Biochemist: The target is a polymerase nucleotidyl transferase domain-containing protein. Its site is formed mainly by the N-terminal helix and C-terminal strand, and the binder is a nanobody.

Target sequence: MNIIDKNLDRIRALCDKHKVTRLFVFGSVLTDSFKKTSDIDFLVDFEGVGLYEYADNYFSLKKSLEGLLKRDVDLLEEKAIKNPYLRQSIDSSKLMIYG

Starting nanobody: QVQLQESGGGLVQAGGSLRLSCAASGRTSGISKMGWYRQAPGKEREFVATIGLLGSTDYADSVKGRFTISRDNAKNTVYLQMNSLKPEDTAVYYCAAETLYFRGRYTYGGEYKIYWGQGTQVTVSS

Structural biologist: The structures and binding effects all come from prediction, so treat them as plausible estimates rather than measurements. Numbering runs sequentially along each chain, without an antibody scheme. Each mutant is built on and compared with the template, the best design so far.

Biochemist: What happens with L54→I/F102→Y in the binder?

Structural biologist: L54 in CDR2 rests against target N2, I4, L30 and L95, its backbone hydrogen-bonded to D5. F102 in CDR3 lies against target R12, A13, D16 and Y98. The mutant ranks worse. Y102 keeps its neighbours and bonds to A13's backbone, while I54 adds packing against D5 but loses L95, possibly the costly change.

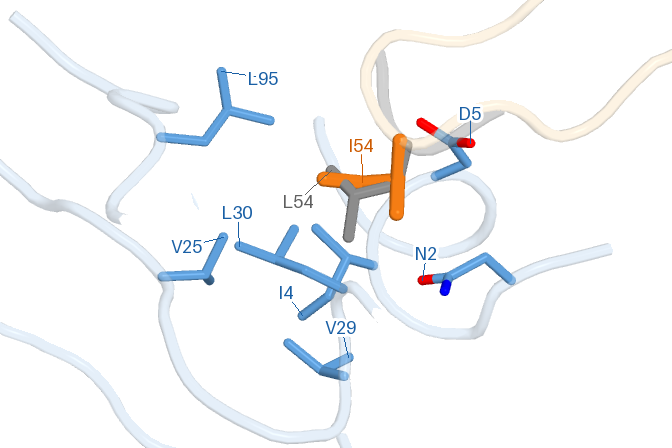
L54→I near target N2, I4, D5, L30 and L95, with the old side chain gray, the new one orange and target residues blue. In every panel, a dashed line is a polar contact in that particular model; only those that persist from model to model count as bonds in the text.

Biochemist: And S29→G/S56→L?

Structural biologist: S29 in CDR1 hydrogen-bonds to the backbone of target G99. S56 in CDR2 touches target M1 and bonds to D5 and N2's backbone. Predicted binding is weaker. G29 bonds to target R12 instead, through its backbone, and L56 lacks serine's side-chain bonds. Either lost hydroxyl could be responsible.

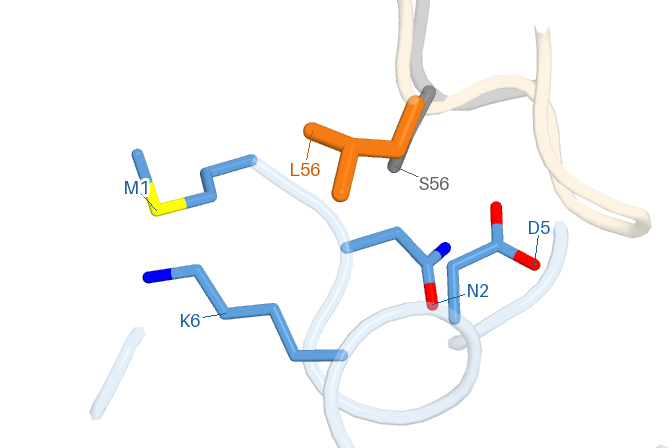
S56→L beside target M1, N2, D5 and K6.

Biochemist: What about F102→Y alone?

Structural biologist: This adds a hydroxyl to the ring lying against target R12, A13, D16 and Y98. The ranking is essentially unchanged, as are those contacts. That points to L54→I as the likely liability in the earlier pair.

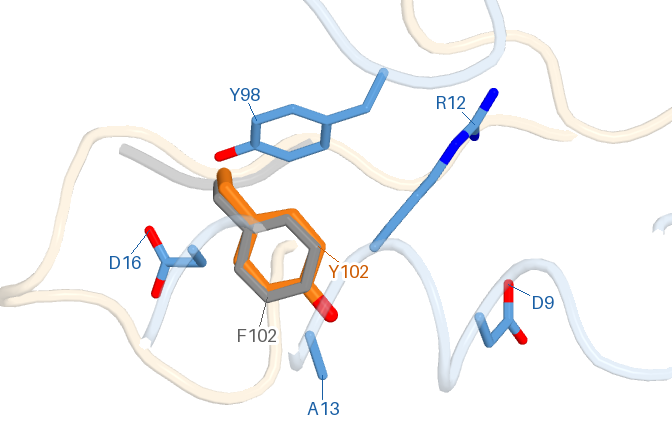
F102→Y among target R12, A13, D16 and Y98.

Biochemist: How does Y106→Q fare?

Structural biologist: Y106 in CDR3 leans on target K19. The mutant ranks about the same, so the template stays. Q106 only grazes target D16, suggesting the ring contributes little in this design.

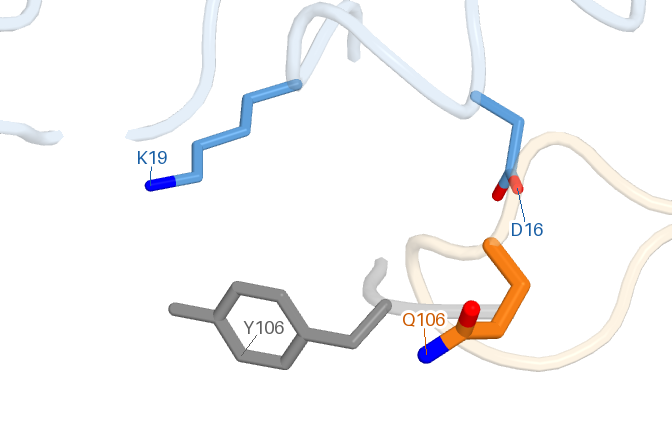
Y106→Q near target D16 and K19.

Biochemist: And S29→T/S56→F?

Structural biologist: These serines bond to target G99 and to N2 and D5, respectively. The mutant ranks far worse. Its placement is too uncertain to describe contacts, though a bulky ring may fit poorly in S56's polar niche.

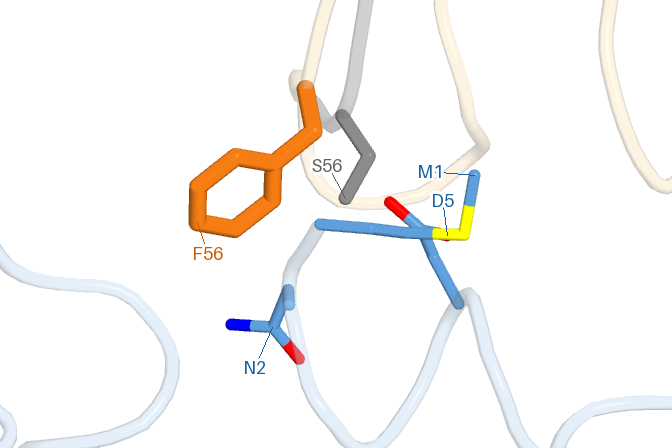
S56→F beside target M1, N2 and D5.

Biochemist: What does G55→R do?

Structural biologist: G55 in CDR2 bonds to target D5 through its backbone. Predicted binding hardly moves, and the template keeps glycine. Arginine makes the same bond, which presumably depends little on the side chain.

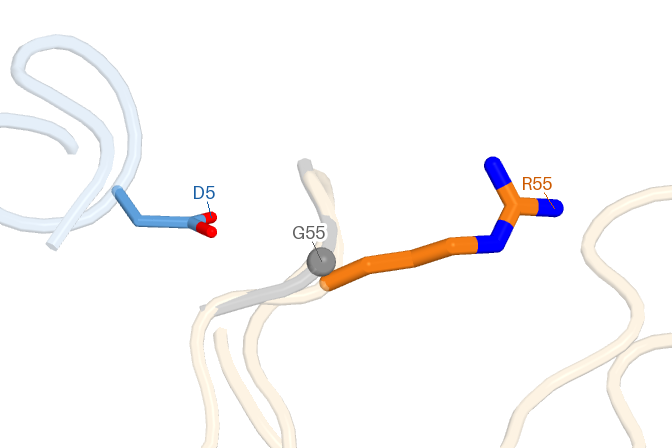
G55→R beside target D5.

Biochemist: What about T107→K/G109→K?

Structural biologist: In CDR3, T107 brushes target D16, while G109 has no lasting contact. This mutant is predicted to bind more tightly and becomes the template. Neither lysine holds on to the target, but binder S32 gains a hydrogen bond to target R12. Loop shape or longer-range electrostatics might contribute; the contacts don't settle it.

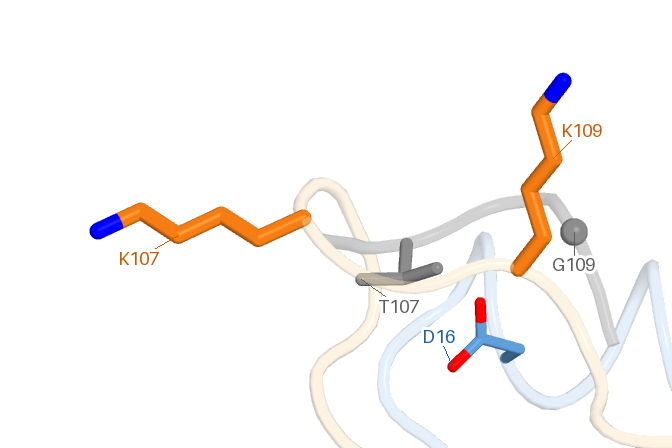
T107→K/G109→K near target D16.

Biochemist: With those lysines in place, what does F102→S do?

Structural biologist: It removes the ring covering target R12, A13, D16 and Y98, and the mutant ranks worse. S102 hydrogen-bonds to D16, apparently a poor trade for broad packing. Binder S32 also loses its bond to R12, and binder R105 its salt bridge with target E47.

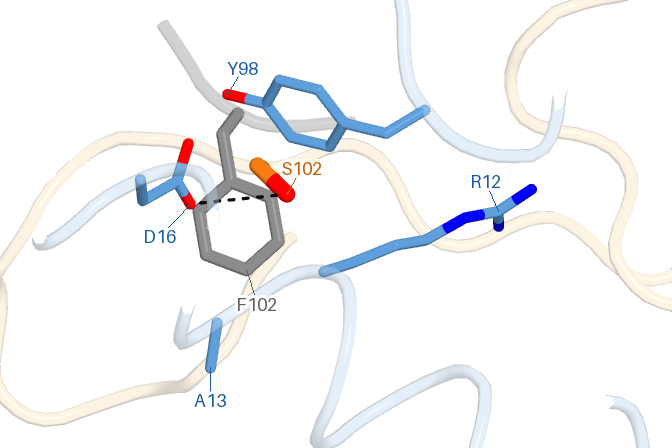
F102→S among target R12, A13, D16 and Y98.

Biochemist: And Y108→G?

Structural biologist: In this template, Y108 of CDR3 only skims target D16. The mutant ranks better and is carried forward. The backbones of binder G108 and K107 now both hydrogen-bond to D16, probably because glycine's small size and flexibility let the loop approach.

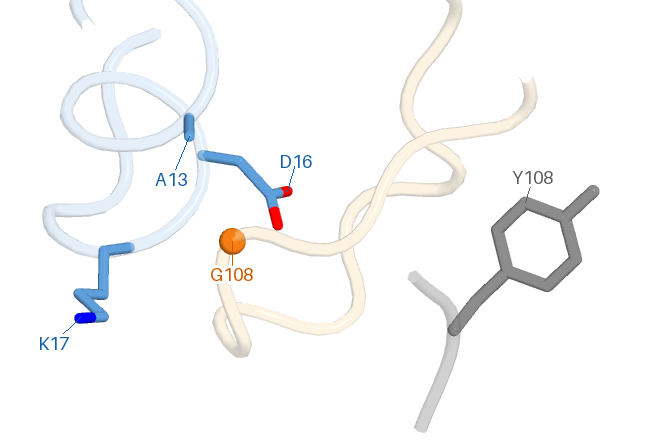
Y108→G near target A13, D16 and K17, with the old binder laid onto the new pose.

Biochemist: How about S32→F/L100→F?

Structural biologist: S32 in CDR1 bonds to target D9 and R12, and L100 in CDR3 rests on D9. Predicted binding is far weaker. No reliable arrangement of the complex emerges. The rings may crowd the target helix, but their effects cannot be separated.

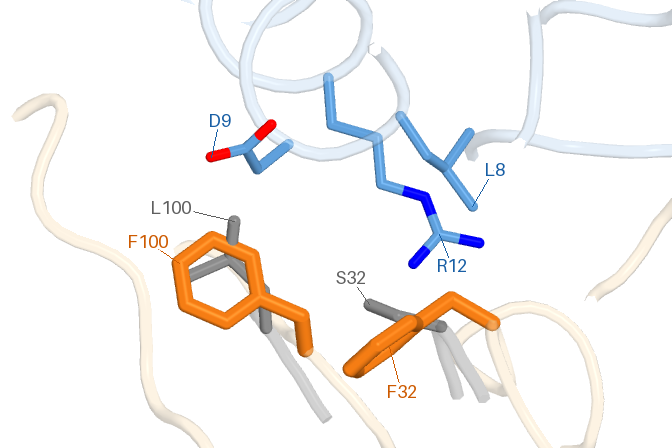
S32→F/L100→F near target L8, D9 and R12.

Biochemist: What happens with S56→R?

Structural biologist: S56 sits against target M1, its hydroxyl bonding to D5 and N2's backbone. This replacement ranks far worse. Arginine reaches target K6 and keeps the backbone bond to D5, but the hydroxyl's bonds disappear. Together with the leucine and phenylalanine mutants, that suggests this spot needs a small hydrogen-bonding side chain.

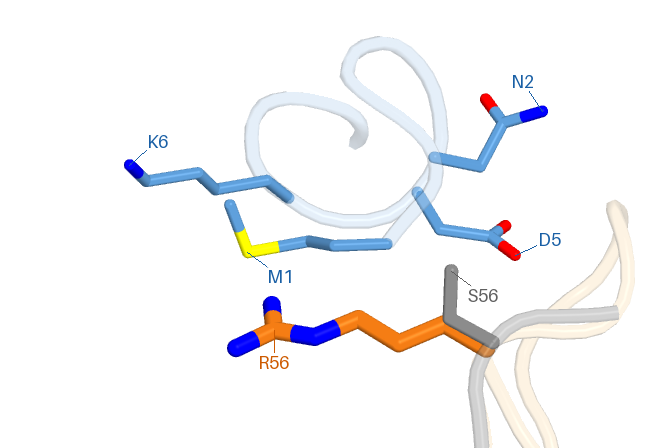
S56→R beside target M1, N2, D5 and K6.

Biochemist: And F102→Y on the current template?

Structural biologist: F102 still meets target R12, A13, D16 and Y98. This time the mutant is predicted to bind more weakly. Tyrosine loses the Y98 contact that it kept earlier, so perhaps the altered CDR3 accommodates its hydroxyl less easily.

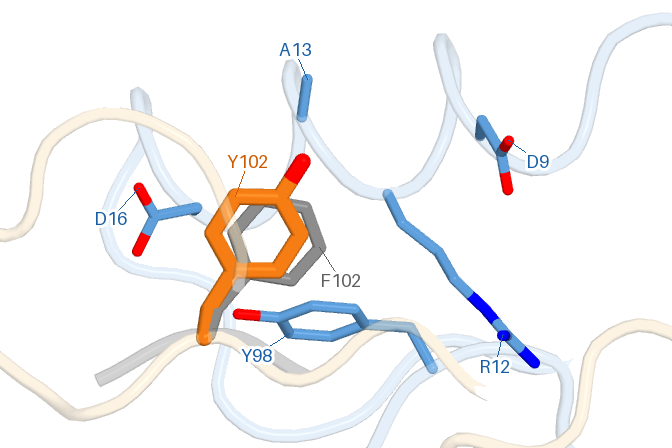
F102→Y near target D9, R12, A13, D16 and Y98.

Biochemist: What about K107→Y?

Structural biologist: K107 bonds to target D16 through its backbone. The mutant ranks worse. Y107 has no persistent contact, and neighbouring Y106 loses the packing on target K19 and E47, and the bond to E47, that it has in this template. The replacement seems to unsettle this stretch of loop.

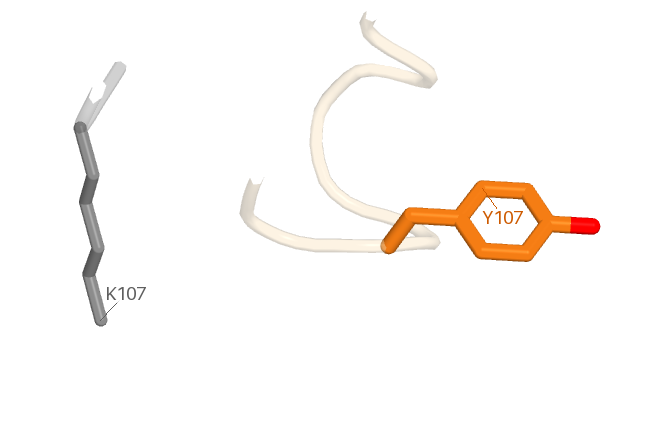
K107→Y, with the old binder laid onto the new pose and no target residue close enough to draw.

Biochemist: And G108→I?

Structural biologist: G108 also offers its backbone to target D16. The mutant is predicted to bind far more weakly. Isoleucine loses that bond and scarcely reaches D16, much like the original tyrosine, which suggests that bulk here keeps the backbone away.

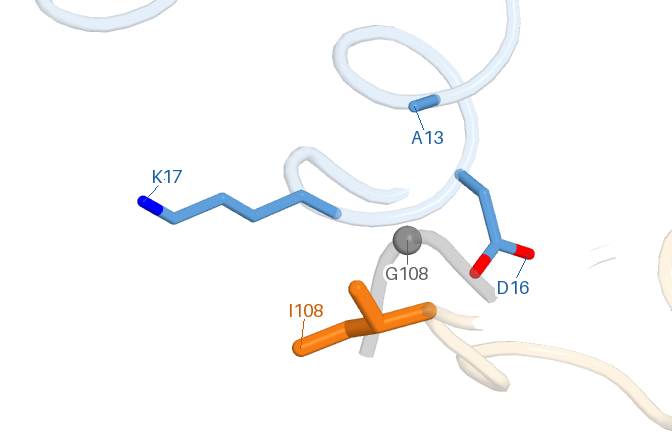
G108→I near target A13, D16 and K17.

Biochemist: How does E98→K/K113→N fare?

Structural biologist: Neither CDR3 residue consistently touches the target. The mutant ranks about level with the template, which stays. The new side chains find no steady partner either, and although binder Y112 gains packing against target D9, it brings no evident benefit.

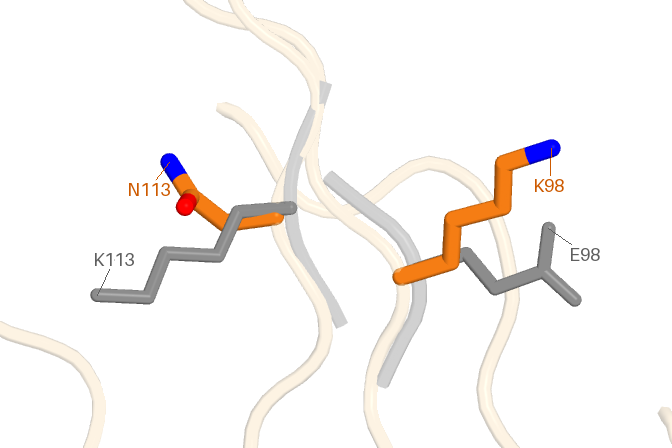
E98→K/K113→N, with no target residue close enough to draw.

Biochemist: What about S32→G/I114→T?

Structural biologist: S32 hydrogen-bonds to target D9 and R12, while I114 in CDR3 has no regular target partner. The mutant ranks better and becomes the template. G32 only brushes target L8 and R12, T114 makes no lasting contact, and binder Y106 loses a backbone bond to target D16. These contacts don't explain the gain, and neither replacement can be credited alone.

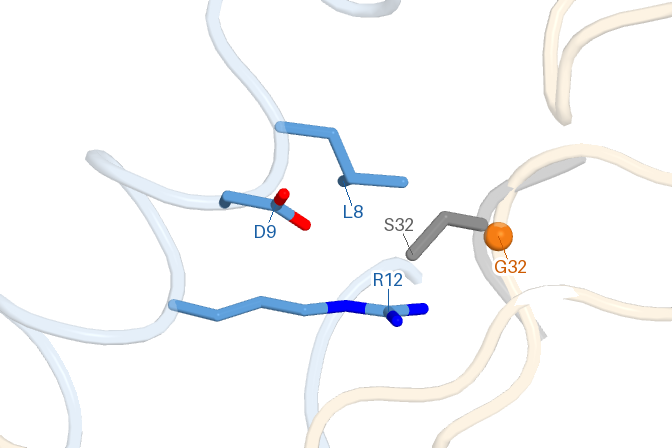
S32→G near target L8, D9 and R12.

Biochemist: Which design is best overall?

Structural biologist: The one carrying S32→G/T107→K/Y108→G/G109→K/I114→T. It ranks far better than the start, and its interface is predicted with confidence.

Final nanobody: QVQLQESGGGLVQAGGSLRLSCAASGRTSGIGKMGWYRQAPGKEREFVATIGLLGSTDYADSVKGRFTISRDNAKNTVYLQMNSLKPEDTAVYYCAAETLYFRGRYKGKGEYKTYWGQGTQVTVSS

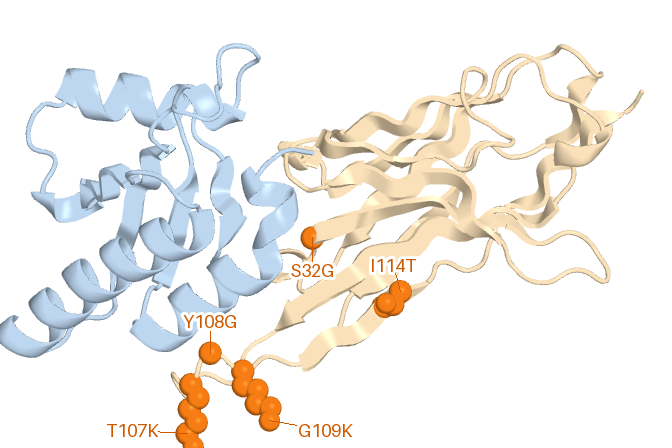
The whole final complex, with the target pale blue, the binder pale orange and side chains that differ from the start as orange spheres.

Biochemist: So what does this target want from a binder?

Structural biologist: The predictions favor backbone hydrogen bonds to charged residues along the target's first helix: binder residues 53 to 56 to D5, 29 to 31 to R12, and 107 and 108 to D16. Hydrophobic packing accompanies them, with binder L53 against target L8 and I97, and binder L54 against I4, L30 and L95.

Among the binder side chains tried, they favor leucine at 54, serine at 56 for its compact hydroxyl, phenylalanine at 102 to cover the helix, and glycine at 108 to let the loop approach. Lysines at 107 and 109 are favored as a pair, as is glycine at 32 with threonine at 114. Position 55 tolerates arginine, at least in the starting design.

They argue against bulk at 56 or 108, serine at 102, tyrosine at 107, and phenylalanines at both 32 and 100. Even tyrosine at 102, neutral at first, is disfavored once the surrounding loop changes.